Client: The target is the Por secretion system C-terminal sorting domain from Chryseobacterium: MISQGSFKDFSVKITSGLAVNDVNGPKTTEISIYPNPADTFVEVKNLKGKADYSIFSADGRLVQQGEIDANNRINVASLIKGMYVITLKDDKNTYNTKLIKK

The starting binder is a nanobody: QVQLQESGGGLVQAGGSLRLSCAASGSISSFSQLGWYRQAPGKQRELVAVITRLATLYADSVKGRFTISRDNAKNTVYLQMDSLRPEDTAVYYCNAGSVGRPGERYWGQGTQVTVSS

Where do they meet?

Consultant: The site centres on target residues F56 to L62. Binder V50, T52, A55 and L57 in CDR2 gather around target F56, while Q33 in CDR1 hydrogen bonds to the backbone of target G60 and L62. CDR3 reaches target R61 to V63, and the framework meets the target's N-terminal stretch. Numbering is sequential along each chain, without an antibody scheme. All structures and binding effects here are computed predictions, not experimental results.

Client: What happens with L57T and G103Y?

Consultant: Predicted affinity falls. In the parent sequence, L57 rests against target L18 and F56, and the backbone of G103 hydrogen bonds to target S6. Threonine offers less hydrophobic surface and tyrosine restricts a flexible backbone, so either could be costly, but the design has no reliable pose to check.

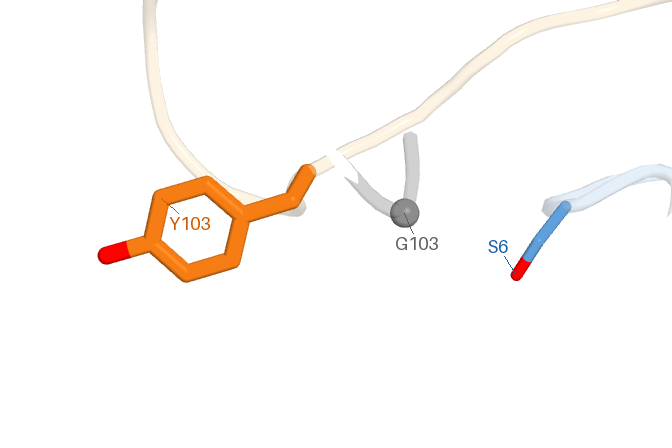
G103Y near target S6, overlaid on the parent pose, with the old residue gray, the new one orange and target residues blue. In every panel, a dashed line is a polar contact in that particular model; the text counts only contacts that most of the models share.

Client: What about V50M, L54I and G103R?

Consultant: This design is predicted to bind much more weakly. V50 originally sits against target F56 and G60, and L54 against target D52 and Q65. Longer or differently branched side chains may fit poorly there, and G103 is replaced too. With the pose uncertain, no single mutation can be blamed.

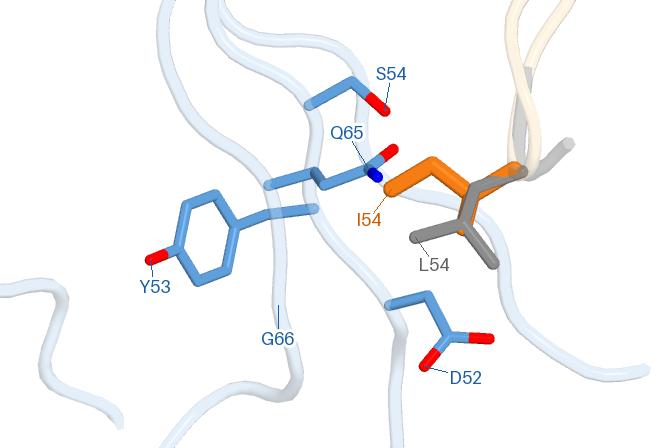
L54I overlaid on the parent pose, near target D52, S54 and Q65.

Client: And Y58K?

Consultant: Predicted affinity is essentially unchanged, so the parent sequence stays. Y58 only grazes target L18, and lysine finds no lasting partner. The pose moves and binder V50 leaves target F56, but the tyrosine ring seems to contribute little.

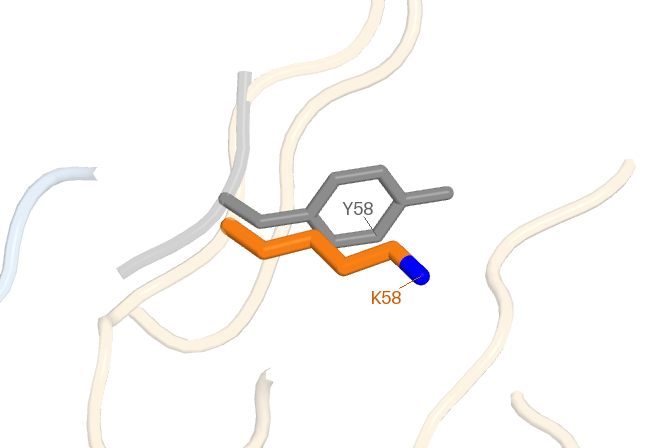
Y58K, with no target residue close enough to draw.

Client: How does R101Y fare?

Consultant: It makes little difference to predicted binding and is not kept. Arginine has no stable contact, whereas tyrosine reaches target I80. In the shifted pose, binder G100 gains a backbone hydrogen bond with target L62, while binder R45 loses target F10. These changes may offset each other.

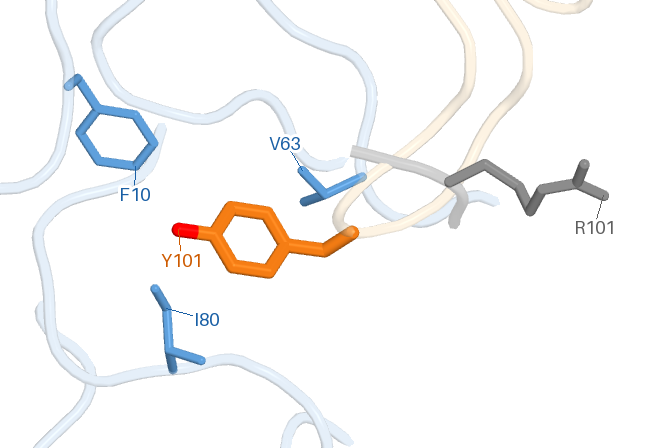
R101Y near target F10, V63 and I80, with the old binder overlaid on the new pose.

Client: What do S32Y and L57F do?

Consultant: They are predicted to destabilize the complex severely. S32 lies at the edge of target L62, and L57 is nestled against target L18 and F56. Two added rings could crowd these spots, though no dependable pose confirms it.

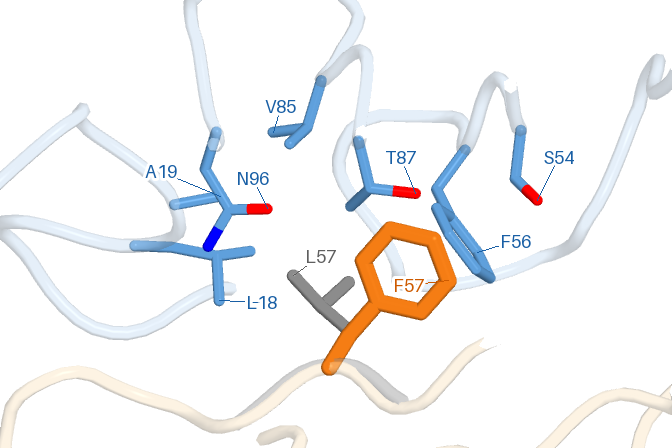
L57F overlaid on the parent pose, near target L18, F56 and V85.

Client: What about Q33S, L54I and L57I?

Consultant: The design is predicted to bind more weakly, and its pose is unresolved. Serine is probably too short to reproduce Q33's hydrogen bonds to the backbone of target G60 and L62. The isoleucines also reshape the contacts with target D52, Q65, L18 and F56, so the cause remains open.

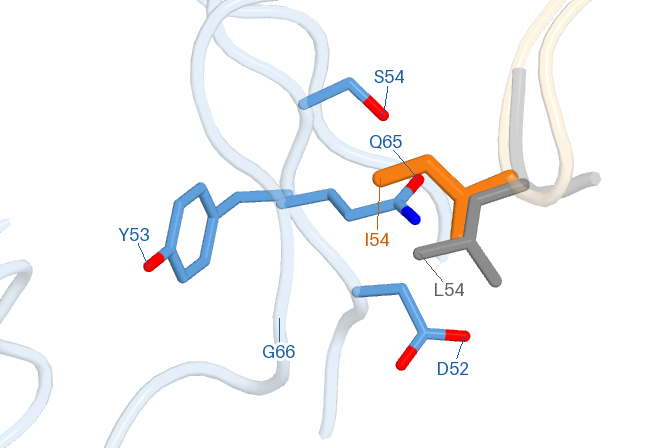
L54I overlaid on the parent pose, beside target D52, Y53 and Q65.

Client: How about S32D together with R101Y?

Consultant: Predicted affinity rises, and this becomes the parent sequence. Unlike the unengaged arginine, Y101 lies against target V63 and I80 and hydrogen bonds to target Y84, as suits a ring with a polar tip. D32 brushes target Q65 as well as L62. Binder V99 gains target Q64 and binder G100 bonds to the backbone of target L62, although binder R105 loses its salt bridge with target D59. Since R101Y alone is neutral, S32D appears to matter here, but its light contacts don't explain how.

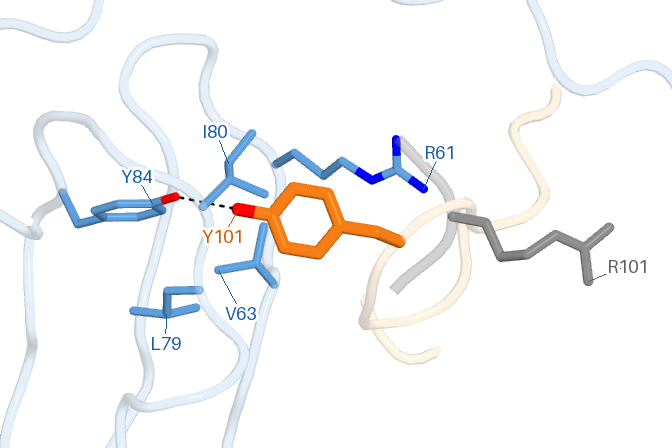
R101Y among target R61, V63, L79, I80 and Y84.

Client: What does P102S do?

Consultant: It is predicted to stabilize the complex and is carried forward. Proline only skims target Q4 and R61, and serine makes no persistent contact. As the pose shifts, however, neighbouring Y101 gains packing on target L79 and hydrogen bonds to target R61 and the backbone of I80. Removing proline's constraint plausibly lets the tyrosine settle in.

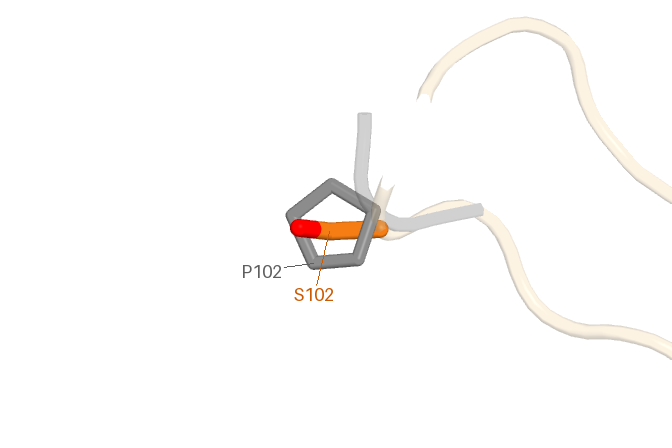
P102S, with the old binder overlaid on the new pose and no target residue close enough to draw.

Client: And L57Y?

Consultant: Predicted affinity falls. Leucine sits against target F56; tyrosine keeps that contact and adds target V85, but the pose moves. The larger ring may be accommodated only at some cost to the overall fit.

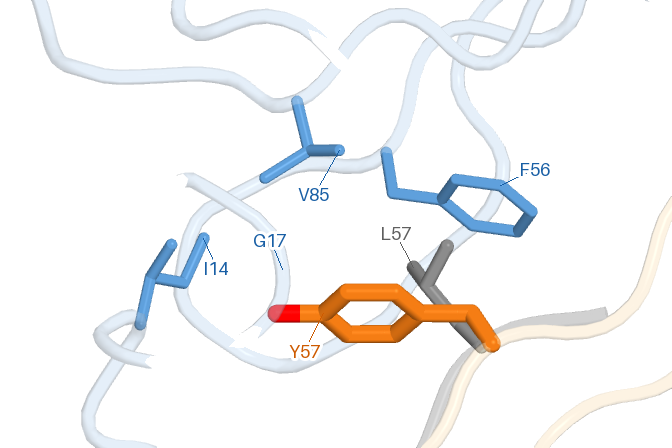
L57Y near target I14, F56 and V85, with the old binder overlaid on the new pose.

Client: What if R53K accompanies L57Y?

Consultant: Binding is again predicted to be weaker. Neither arginine nor lysine at binder position 53 holds onto the target. In a shifted pose, Y57 exchanges target F56 for G60 and V85. Given its result alone, L57Y is the likelier cause.

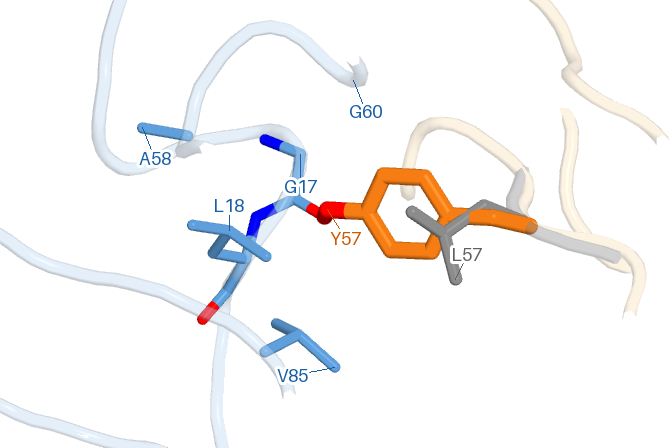
L57Y near target L18, G60 and V85, with the old binder overlaid on the new pose.

Client: What comes of D32W, R53M and L57N?

Consultant: Predicted affinity falls sharply, and no trustworthy pose emerges. Tryptophan adds bulk beside target L62 and Q65, while asparagine puts a polar amide where leucine meets target F56. Either could hurt. R53 has no regular partner to lose, but its mutation cannot be judged separately.

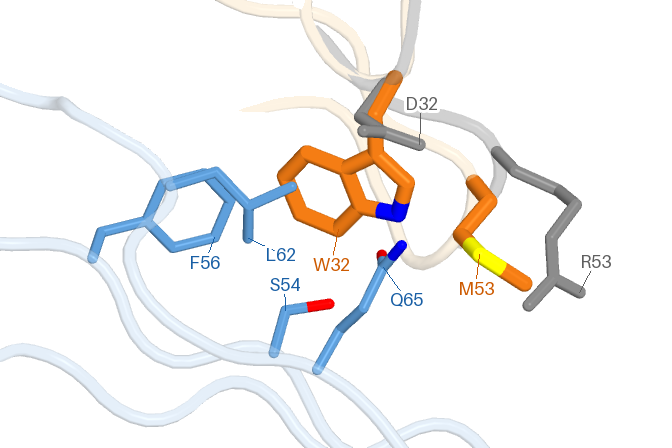
D32W and R53M overlaid on the parent pose, near target F56, L62 and Q65.

Client: How does Y58R compare?

Consultant: Predicted affinity holds level, and the mutation is not adopted. Y58 has no steady partner in this parent sequence, and arginine merely brushes target F10, S11 and V12. As with lysine, the side chain seems to matter little.

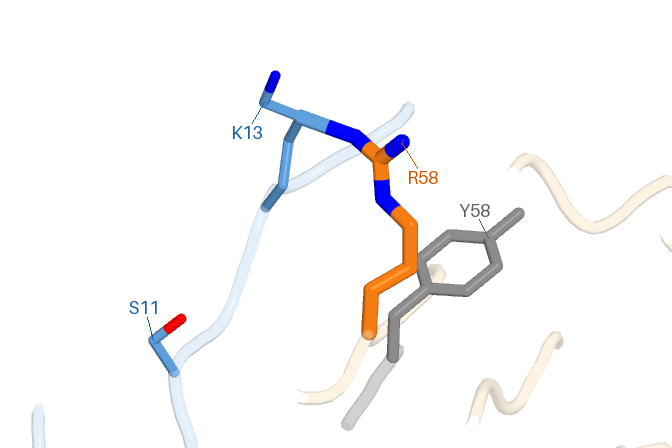
Y58R near target S11 and K13.

Client: What about L54Y with L57Y?

Consultant: The pair is predicted to destabilize the complex. Y54 adds target Q65 to leucine's contact with D52, and Y57 adds target V85 and N96 to F56. Binder Y37 also gains a hydrogen bond to the backbone of target G60. These gains don't explain the loss, though it matches L57Y alone.

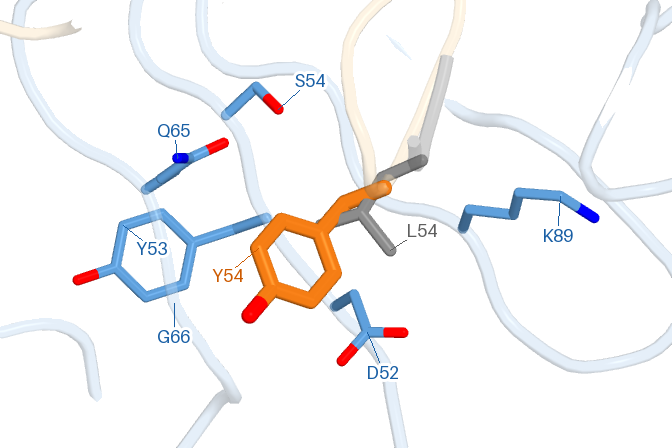
L54Y near target D52, Q65 and K89.

Client: And V50N with L57M?

Consultant: This design is predicted to bind more weakly. N50 trades valine's packing on target F56 for a hydrogen bond to the backbone of target G60, and M57 extends beyond target F56 to F10 and V12. The pose shifts, binder Q33 loses its bond to target G60 and its contact with R61, and binder Y37 loses its bond to target D59. The new contacts probably fail to repay those losses.

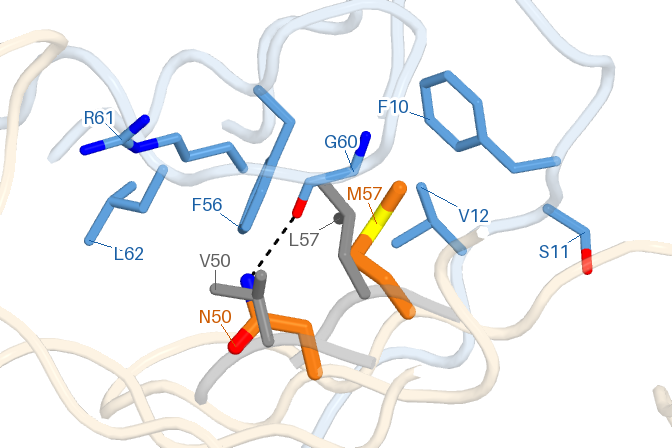
L57M and V50N near target F10, V12, F56 and G60.

Client: What happens with L54Y and S102D?

Consultant: Predicted binding stays about the same, as does the parent sequence. Tyrosine meets target D52 just as leucine does, and neither serine nor aspartate at binder position 102 engages the target consistently.

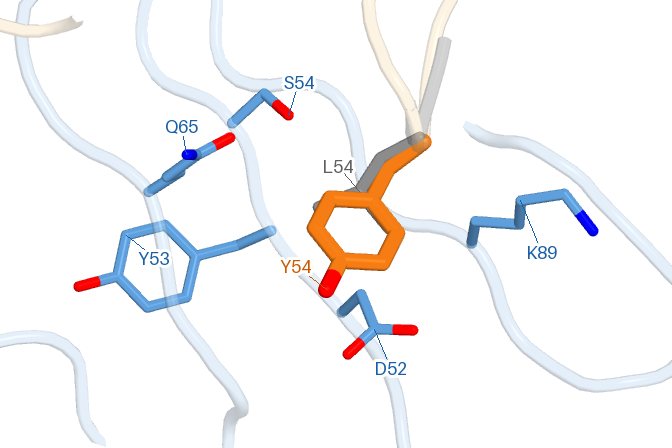
L54Y beside target D52, S54 and K89.

Client: What about A55V, T56I and E104P?

Consultant: The design is predicted to bind more tightly and becomes the parent sequence. A55 touches target T87, whereas the larger valine also reaches target V20 and F56. T56 has no stable partner, but in the shifted pose I56 lies against target V23 and forms a backbone hydrogen bond with target N21. Both new side chains are hydrophobic and favor extended backbones, which may help CDR2 pair with this target strand. Position 104 stays unengaged, and no mutation is tested separately.

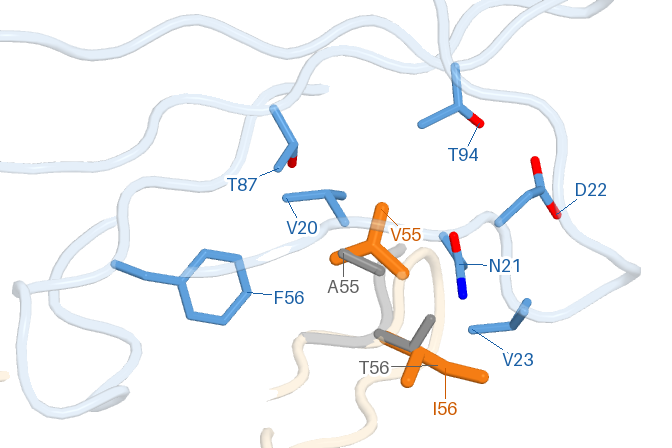
A55V and T56I near target V20, N21, V23, F56 and T87, with the old binder overlaid on the new pose.

Client: What does L54Y do on its own here?

Consultant: Predicted affinity falls. In this parent sequence, L54 touches target K89 and shares a backbone hydrogen bond with target V23. Tyrosine gives up both for target D52 and Q65 as the pose moves. Gains by binder R45, V50 and V55 apparently don't compensate for disturbing the strand pairing.

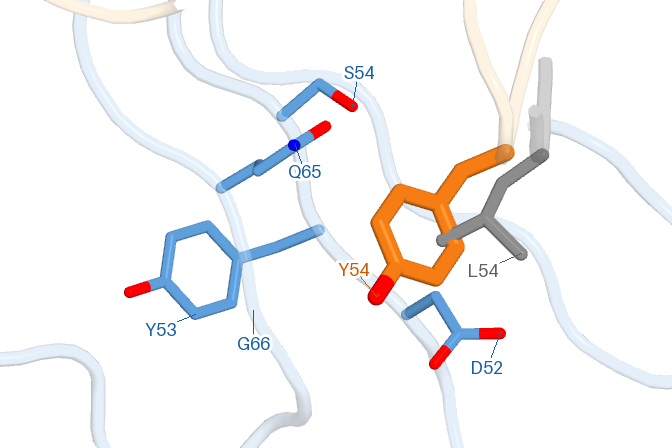
L54Y near target D52, Q65 and G66, with the old binder overlaid on the new pose.

Client: And L54Y, L57Y and S102D together?

Consultant: There is no clear change in predicted affinity, so the parent sequence stands. Y54 again leaves target V23 and K89, meeting D52, Q65 and G66. Y57 keeps target F56 but swaps L18 and V20 for N96, and D102 grazes target R61 as serine does. In the shifted pose, binder V50 gains target F56, binder T52 gains target S54 and L62, and binder Q33 loses target R61. This rearrangement may offset the cost each tyrosine shows alone.

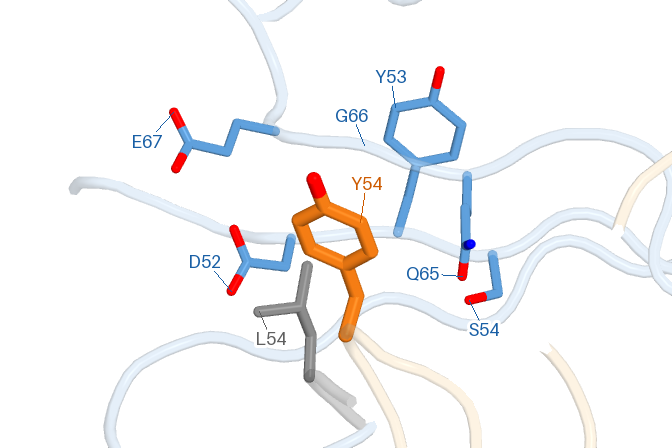
L54Y near target D52, Q65 and E67, with the old binder overlaid on the new pose.

Client: Which design is best overall?

Consultant: The one carrying S32D, A55V, T56I, R101Y, P102S and E104P: QVQLQESGGGLVQAGGSLRLSCAASGSISSFDQLGWYRQAPGKQRELVAVITRLVILYADSVKGRFTISRDNAKNTVYLQMDSLRPEDTAVYYCNAGSVGYSGPRYWGQGTQVTVSS

It is predicted to bind far more tightly than the starting nanobody, with moderate confidence in the modelled interface.

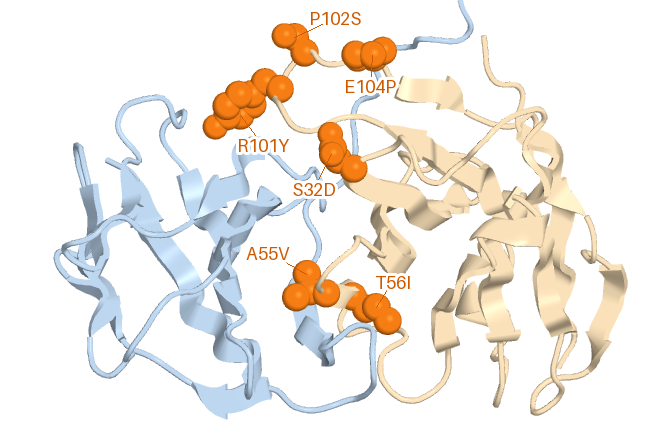
The whole final complex, with the target pale blue, the binder pale orange and side chains that differ from the start as orange spheres.

Client: So what does this target want from a binder?

Consultant: The predictions favor a CDR2 that pairs with the target's backbone, through binder L54, I56 and Y58 against target V23, N21 and A19. Medium-sized hydrophobic side chains suit this stretch, with V55 and L57 covering target V20 and F56, and I56 covering target V23.

They also favor tyrosine at binder 101, packing on target V63, L79 and I80 and hydrogen bonding to Y84, with serine preferred to proline at 102. Binder Q33 and Y37 supply hydrogen bonds to the target backbone from D59 to L62, and the small, polar D32 bonds to target Q65 in the best design.

Replacing L57 is best avoided, since no design that does so improves predicted affinity, and tyrosine at 54 is neutral at best. Large aromatics at 32 and replacements of Q33, V50 or G103 also look risky, though they appear only in combinations. Extra contacts are not enough in themselves, especially when existing backbone hydrogen bonds are lost.